# Substitutions in a nanobody modelled against a pyrophosphokinase

The target is 2-amino-4-hydroxy-6-hydroxymethyldihydropteridine pyrophosphokinase.

Target sequence: MIHTAYIALGSNLGDRQANLLDAIARIGGLGGVKRVSSWYETEPVEMTDQPWFVNAALELSTNLEPIALLRGLLRVEQAMGRHREIPKGPRNIDLDLLLFDNEVINTPELTLPHPEMHNRGFVLAPLAEIAPDAVHPLLRKTASTLLETLIDPAEVRRVPPSVE

Starting nanobody, numbered sequentially rather than by an antibody scheme: QVQLVESGGGLVQAGGSLRLSCAASGFTYRIIVMGWYRQAPGKQRELVAAILGIGTPYYADFVKGRFTISRGNAKNTVYLQMNSLSVEDTAVYYCATYELADGDIVPTKYWGQGTQVTVSS

Computed backbone of the complex, before any changes:
């Protein structure tokens, strides 16, 4: 059976855009990449002396079950040599499973919808770009509504694409 | 054997244009990203532009609308149209592709031999 999943990507270490492209390439082994957002730059709020993040969102068509997809994403992070020397510090890649169809899951290994996605402008801005009508099944609001009603978001800047 | 053949580099005056091309062959699996990187003397190799299998292009910030990545009629050919070149664009430009087998998460990245672009003032 084919499912729709939404994945958040972030990097603030090394060549951030190249890291996101590498991650997207690897995620293509977990399913069909259907849409990828623009890059978004985000100021780090908790450790303001670290580099800015580049964030994106991705729509994946997959035949994997939610836990298998999560484990695939963790293997992508591991294969890319994920580094986090300081809690909430710089990292070469973060991948978060945001939504998987309309599923609500609350197990020790997996929480869907992602428990923090509705509080994060750096997640909601790129997600609303590619899937404005995707519904958070617990909050029963669309990605665009969650973004519009977000209180006091960290600064998120869309990086304009080339004239193409 | 996978091969990436770049062409189109050379010497050009500032403000000029060049068109790079890359012909890729010998792949067994899907090519999921094709792109261009560059490396100036003493610097790290950096992304210039990439195009996804679904056709979406991405550009590094320094491109600022001057370059355009596109695919040729043969789907394993990629072009980089470079306009309004400046001295800071002088580098070796490398074609790169990511090939991925179905169900795998470890793509094989292939590099071309590189083509020199030199922009004179």
């Amino acid at each position: 059976m084919i499912h729709t999943a939404y994945i958040a990507l972030g990097s603030n270490l090394g060549d951030r855009q190249a890291n996101l492209l590498d991650a997207i390439a690897r995620i293509g082994g977990l399913g069909g990449v259907k849409r990828v957002s623009s890059w978004y730059e985000t100021e780090p709020v908790e450790m303001t002396d670290q580099p800015w993040f580049v964030n994106a969102a991705l729509e994946l068509s997959t035949n994997l079950e939610p836990i298998a997809l999560l484990r695939g994403l963790l293997r992508v992070e591991q294969a890319m040599g994920r580094h986090r020397e300081i809690p909430k510090g710089p990292r070469n890649i973060d991948l978060d499973l945001l939504l998987f169809d309309n599923e609500v899951i609350n197990t020790p290994e997996l929480t869907l919808p992602h428990p923090e996605m509705h509080n994060r402008g750096f997640v909601l801005a790129p997600l609303a770009e590619i899937a404005p009508d995707a519904v958070h099944p617990l909050l029963r609001k669309t990605a665009s509504t969650l973004l519009e009603t977000l209180i006091d978001p960290a600064e998120v800047r869309r990086v304009p694409p080339s004239v193409e | 054997q996978v091969q990436l053949v770049e062409s189109g580099g050379g010497l050009v005056q500032a403000g000029g244009s060049l068109r790079l091309s890359c012909a890729a062959s010998g792949f067994t699996y899907r090519i999921i990203v094709m792109g261009w990187y560059r490396q100036a003397p003493g610097k790290q190799r950096e992304l210039v532009a990439a195009i996804l299998g679904i056709g979406t292009p991405y550009y590094a910030d320094f491109v600022k609308g001057r370059f355009t990545i596109s695919r040729g009629n043969a789907k394993n050919t990629v072009y980089l149209q470079m306009n309004s070149l400046s001295v800071e664009d002088t580098a070796v430009y490398y074609c790169a592709t990511y090939e991925l087998a179905d169900g795998d998460i470890v793509p094989t990245k292939y590099w071309g031999q590189g083509t020199q672009v030199t922009v004179s003032s």

Nothing here has been measured: all structures and effects on binding are computed predictions.

## Trial 1: p.Ile105Val

In the binder's CDR3 loop, p.Ile105Val shortens a side chain lying against target Leu30, Arg75 and Val76; its backbone hydrogen-bonds to target Arg26. Predicted affinity is higher than for the start, so this variant becomes the reference, the best design so far and the basis for comparison. Valine keeps those contacts, perhaps fitting the patch more easily. Elsewhere, binder Leu100 gains contact with target Arg26, while binder Leu47 leaves target Gln17.

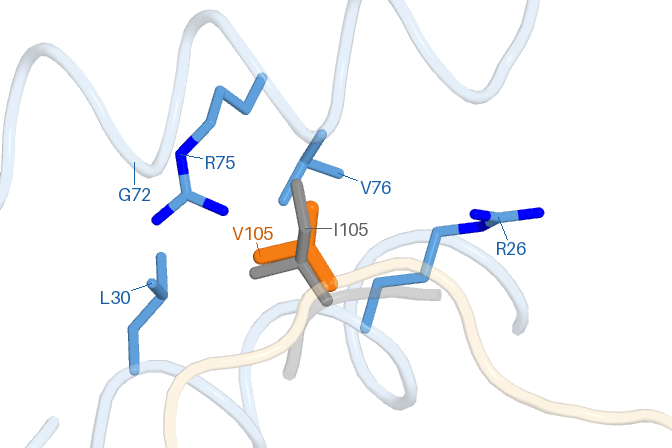
The p.Ile105Val site, with the old side chain gray, the new one orange, and target Arg26, Leu30, Gly72, Arg75 and Val76 blue. The close-ups each come from a single predicted structure, whose polar contacts are dashed; only those that persist from model to model count as bonds in the text.

## Trial 2: p.Ala50Leu

In CDR2, p.Ala50Leu enlarges a small binder residue touching target Leu21. The modelled interaction gets stronger, and the substitution joins the reference. Leucine meets the same partner and probably covers its nonpolar surface more fully. Binder Leu52, Thr56 and Tyr58 also gain contact with target Ala25, Trp39 and Asp15, respectively, although binder Leu47 loses target Ala18.

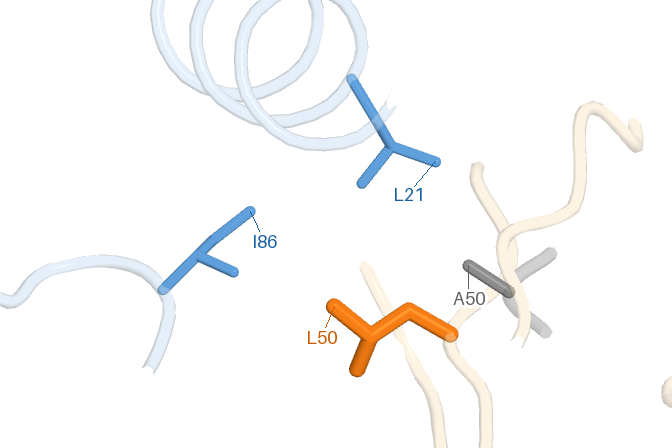
The p.Ala50Leu site with target Leu21 and Ile86.

## Trial 3: p.Gly53Ser

Binder Gly53 in CDR2 has no consistent target partner, and p.Gly53Ser gives it a small polar side chain. The substitution is predicted to be harmless but brings no advantage, so the reference stays. Serine finds no lasting partner either, which may be why so little changes.

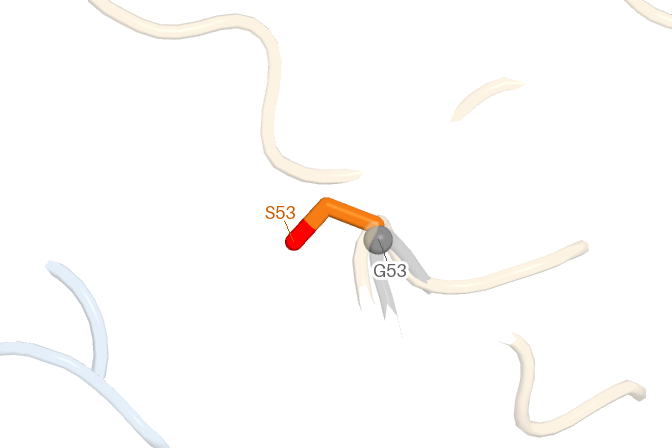
The p.Gly53Ser site, with no target residue near enough to draw.

## Trial 4: p.Tyr59Asp

With p.Tyr59Asp, a short acidic side chain replaces a CDR2 ring resting against target Ser162. The variant comes out behind the reference in the prediction. Aspartate still touches Ser162, but binder Thr56 loses target Trp39. One possible cost is stripping water from a charge without supplying an opposite charge.

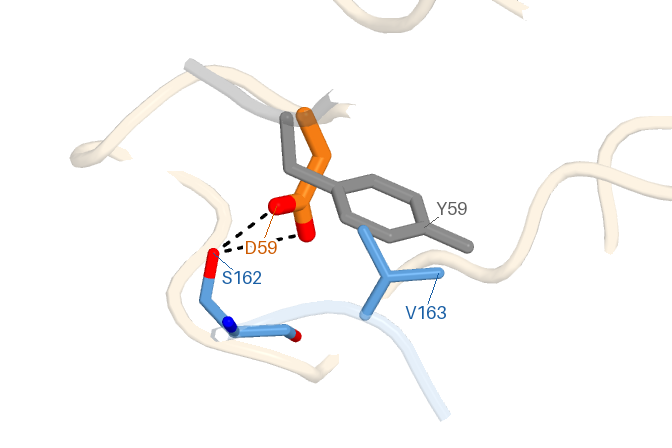
The p.Tyr59Asp site with target Ser162 and Val163, the old binder overlaid on the new pose.

## Trial 5: p.Tyr98Phe and p.Leu100Thr

In CDR3, p.Tyr98Phe removes the hydroxyl from a residue with no stable target contact in the reference, while p.Leu100Thr replaces a leucine touching target Arg26 and Gly29. Predicted affinity is much lower. Phe98 remains unengaged; Thr100 keeps leucine's partners and hydrogen-bonds to the backbone of target Ala25. However, the CDR2 contacts gained in trial 2 disappear, which may outweigh the new bond. Neither substitution can be blamed individually.

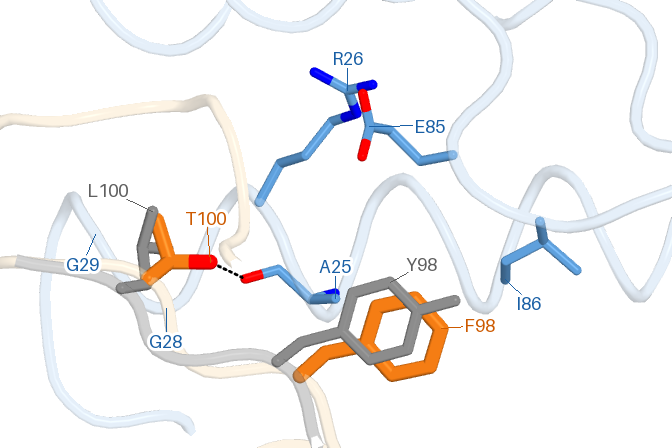
The p.Tyr98Phe and p.Leu100Thr sites with target Ala25, Arg26, Gly28, Gly29, Glu85 and Ile86.

## Trial 6: p.Tyr59Gln

The substitution p.Tyr59Gln puts a neutral amide in place of the CDR2 ring touching target Ser162. Predicted affinity is about the same, and the reference keeps tyrosine. Glutamine only grazes Ser162, suggesting that the ring is dispensable and that aspartate's penalty comes from its charge or shorter shape.

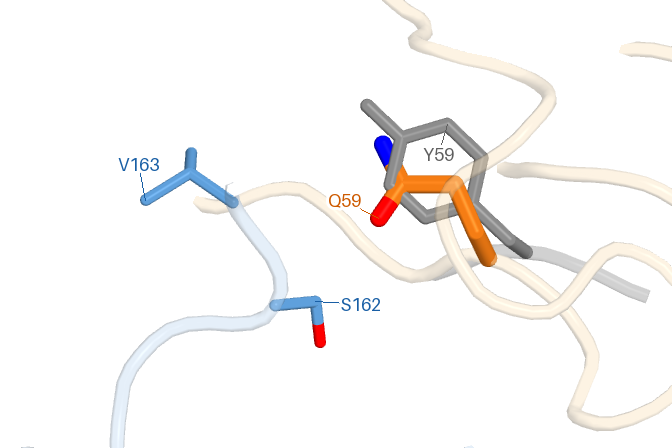
The p.Tyr59Gln site with target Ser162 and Val163.

## Trial 7: p.Leu100Val

Here p.Leu100Val shortens the CDR3 side chain lying against target Arg26 and Gly29. The modelled interaction gets weaker. Valine touches target Gly28 and Gly29 but gives up Arg26. Binder Val33 gains target Ala25, yet the CDR2 contacts from trial 2 vanish again. Valine and threonine both branch next to the backbone, a shape that may seat the binder less well than leucine does.

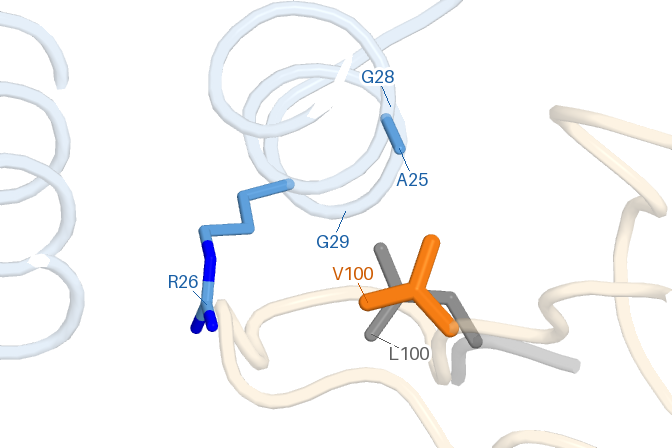
The p.Leu100Val site with target Ala25, Arg26, Gly28 and Gly29.

## Trial 8: p.Leu52Tyr and p.Asp104Thr

In CDR2, p.Leu52Tyr enlarges a residue nestled against Leu21, Ile24 and Ala25 of a target helix; in CDR3, p.Asp104Thr neutralizes one that skims target Arg26 and Gly29. The pair comes out far behind in the prediction. Tyr52 loses Ile24, while Thr104 stays marginal. The binder shifts, separating its Leu50, Ile54 and Thr56 from target Leu21, Val36 and Trp39, respectively. The ring may be too bulky, though the lost charge could also contribute.

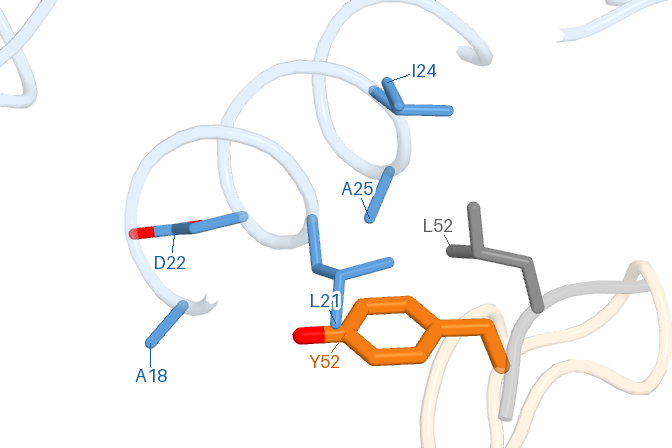
The p.Leu52Tyr site with target Ala18, Leu21, Asp22, Ile24 and Ala25.

## Trial 9: p.Pro107Lys

Binder Pro107 in CDR3 leans against target Arg26, and p.Pro107Lys makes it flexible and positively charged. This is predicted to be very harmful. The binder can no longer be placed reliably, so its new contacts are unknown. Losing proline's backbone restraint and bringing a like charge toward Arg26 are both plausible causes.

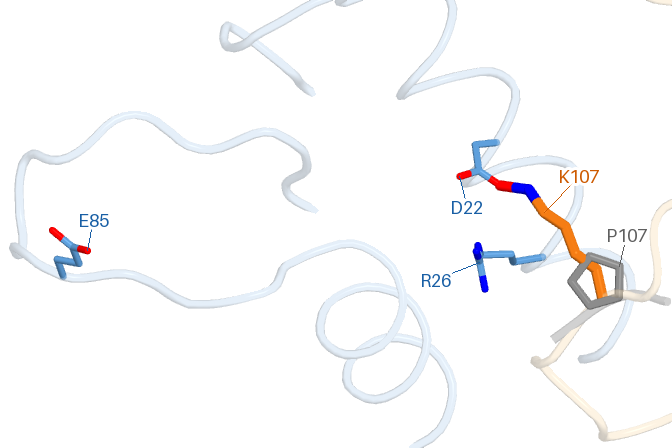
The p.Pro107Lys site with target Asp22, Arg26 and Glu85.

## Trial 10: p.Tyr58Asn

The substitution p.Tyr58Asn replaces a CDR2 tyrosine that hydrogen-bonds to target Asp15 and lies across Asp15, Gln17 and Ala18. The modelled interaction gets much weaker. Asparagine touches target Leu21 instead, and binder Val33 gains target Ala25. The small amide probably cannot match the ring's broad surface or the hydroxyl's reach.

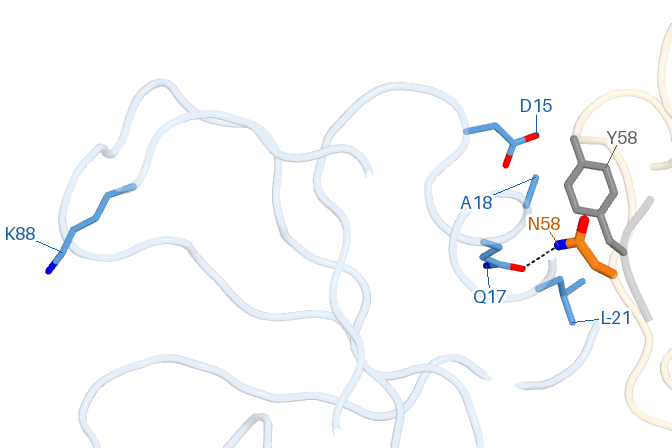
The p.Tyr58Asn site with target Asp15, Gln17, Ala18, Leu21 and Lys88.

## Trial 11: p.Leu52Ile

With p.Leu52Ile, the branch point moves in the CDR2 side chain touching target Leu21, Ile24 and Ala25. Predicted affinity is far lower than the reference's. No dependable arrangement of the complex emerges, so contacts cannot explain the result. Because both residues are nonpolar and equal in size, shape is the likely issue.

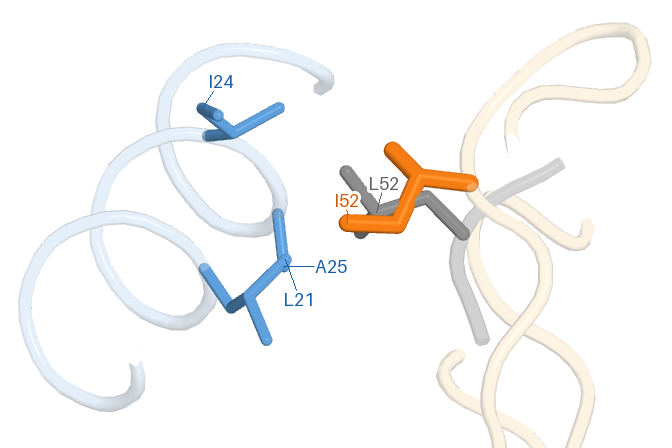
The p.Leu52Ile site with target Leu21, Ile24 and Ala25.

## Trial 12: p.Asp104Asn

In CDR3, p.Asp104Asn removes the charge from a residue that only brushes target Arg26 and Gly29. The substitution is predicted to be harmful. Asparagine makes the same faint contacts, which leaves the result unexplained. Aspartate may offer longer-range attraction to target arginines such as Arg75, which threonine in trial 8 would also forfeit.

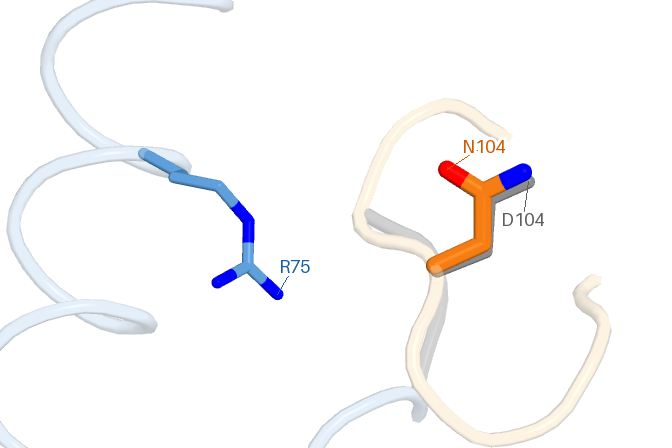
The p.Asp104Asn site with target Arg75.

## Trial 13: p.Leu52Gln

The substitution p.Leu52Gln introduces a polar amide where the CDR2 leucine meets target Leu21, Ile24 and Ala25. In the prediction, the variant comes out far behind. Its placement is too uncertain to assign contacts. An amide probably suits this nonpolar patch poorly; alongside the isoleucine and tyrosine variants, this suggests that both chemistry and shape matter.

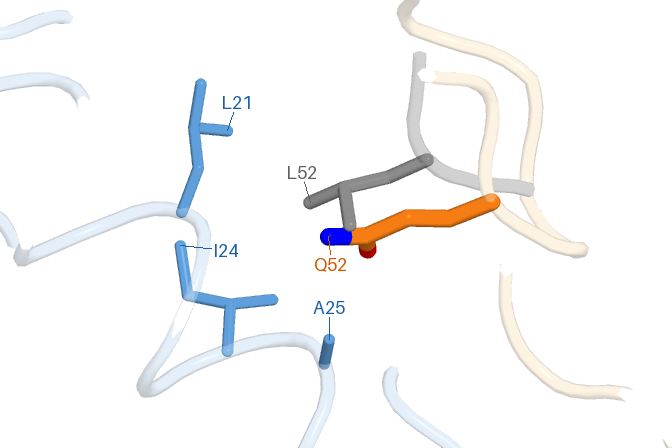
The p.Leu52Gln site with target Leu21, Ile24 and Ala25.

## Trial 14: p.Tyr58His and p.Leu100Val

Here p.Tyr58His shrinks the CDR2 ring contacting target Asp15, Gln17 and Ala18, while p.Leu100Val shortens the CDR3 residue against target Arg26 and Gly29. Predicted affinity is lower. The binder repositions, with His58 against target Trp39 and Val100 against target Gly28 and Gly29. CDR1 gains contacts as binder Leu52 and Ile54 lose some. Since p.Leu100Val alone also falls behind, histidine's share is unclear.

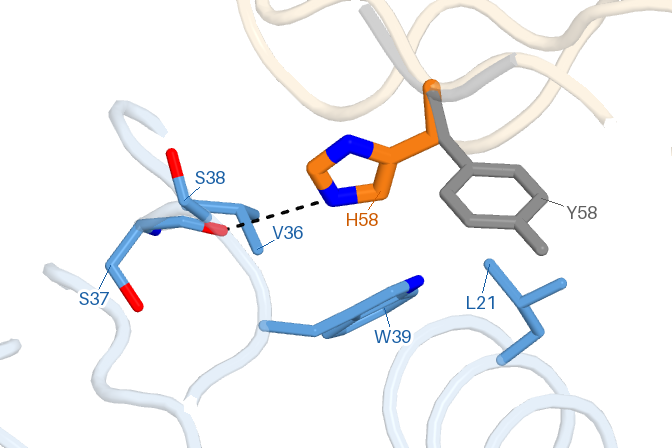
The p.Tyr58His site with target Leu21, Val36, Ser37, Ser38 and Trp39, the old binder overlaid on the new pose.

## Trial 15: p.Pro57Lys and p.Val106Asp

In CDR2, p.Pro57Lys adds positive charge at a position grazing target Leu21; in CDR3, p.Val106Asp adds negative charge at one grazing target Arg26. Together they come out ahead in the prediction, and both enter the reference. Asp106 forms a salt bridge with Arg26, Lys57 only skims target Leu21 and Trp39, and binder Ile54 gains target Lys34. The charge pairing is a plausible contributor, but neither substitution is tested alone, so credit belongs to the pair.

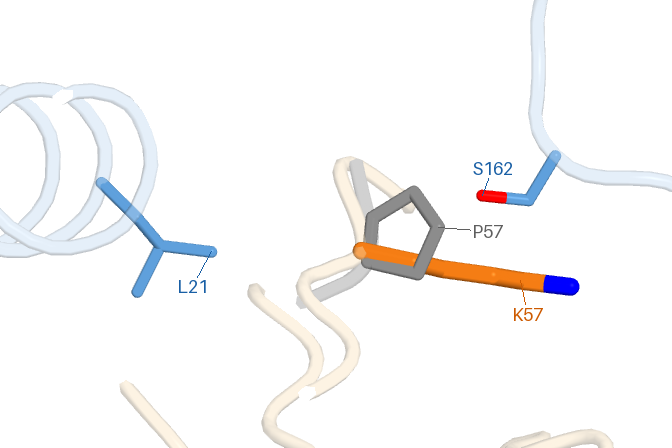
The p.Pro57Lys site with target Leu21 and Ser162.

## Trial 16: p.Leu100Val

Applied to the updated reference, p.Leu100Val again replaces the CDR3 leucine touching target Arg26 and Gly29. The modelled interaction gets much weaker. Valine once more trades Arg26 for target Gly28, and binder Leu52 loses target Ala25. New contacts from binder Val33 to Ala25 and binder Tyr58 to target Leu21 apparently cannot compensate. The contacts do not explain why the penalty exceeds that in trial 7.

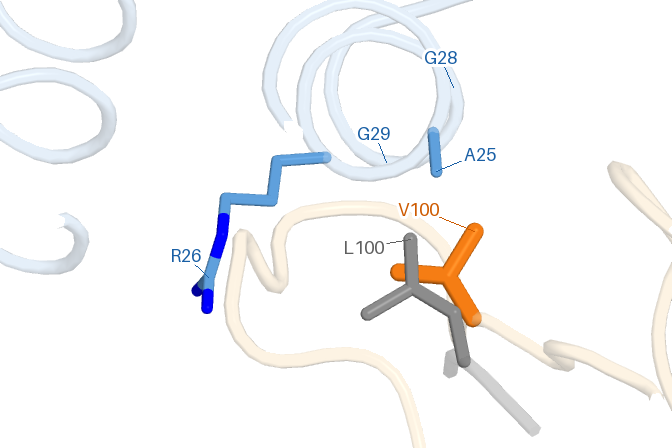
The p.Leu100Val site with target Ala25, Arg26, Gly28 and Gly29.

## What this target wants from a binder

The best design overall comes from trial 15 and carries p.Ala50Leu, p.Pro57Lys, p.Ile105Val and p.Val106Asp. Its predicted affinity is far higher than the start's, and its interface is modelled with confidence.

Final sequence: QVQLVESGGGLVQAGGSLRLSCAASGFTYRIIVMGWYRQAPGKQRELVALILGIGTKYYADFVKGRFTISRGNAKNTVYLQMNSLSVEDTAVYYCATYELADGDVDPTKYWGQGTQVTVSS

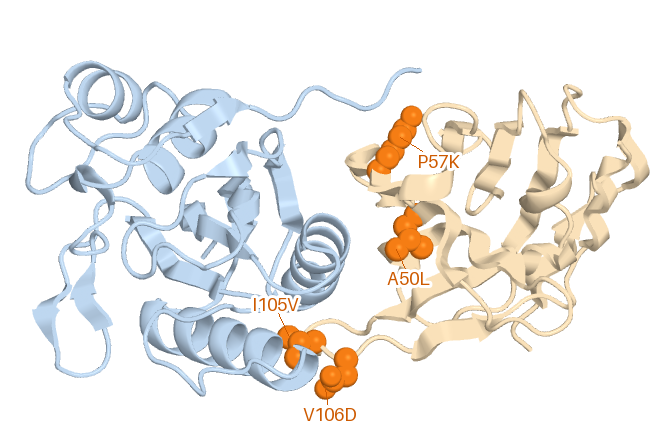
The final complex, with the target pale blue, the binder pale orange, and side chains that differ from the start as orange spheres.

In CDR2, the predictions favor leucines at binder positions 50 and 52, together covering the nonpolar helix face formed by target Leu21, Ile24 and Ala25. They also favor tyrosine at binder position 58, which spans target Gln17 and Ala18 and hydrogen-bonds to Asp15.

In CDR3, they favor surrounding target Arg26 with binder Leu100, Pro107 and a salt-bridging Asp106, the last assessed only together with Lys57. Binder position 105 does better with compact valine against target Leu30, Arg75 and Val76, and position 104 with acidic aspartate. Binder Arg30, Ile32, Ile54, Thr56 and Gly103 also contact the target, but their preferences are untested.

Serine at binder position 53 and glutamine at 59 appear tolerated. The predictions argue against reshaping Leu52 or making it polar, putting a short branched residue at 100, replacing Tyr58 with a small amide, neutralizing Asp104, or introducing aspartate at 59 or lysine at 107.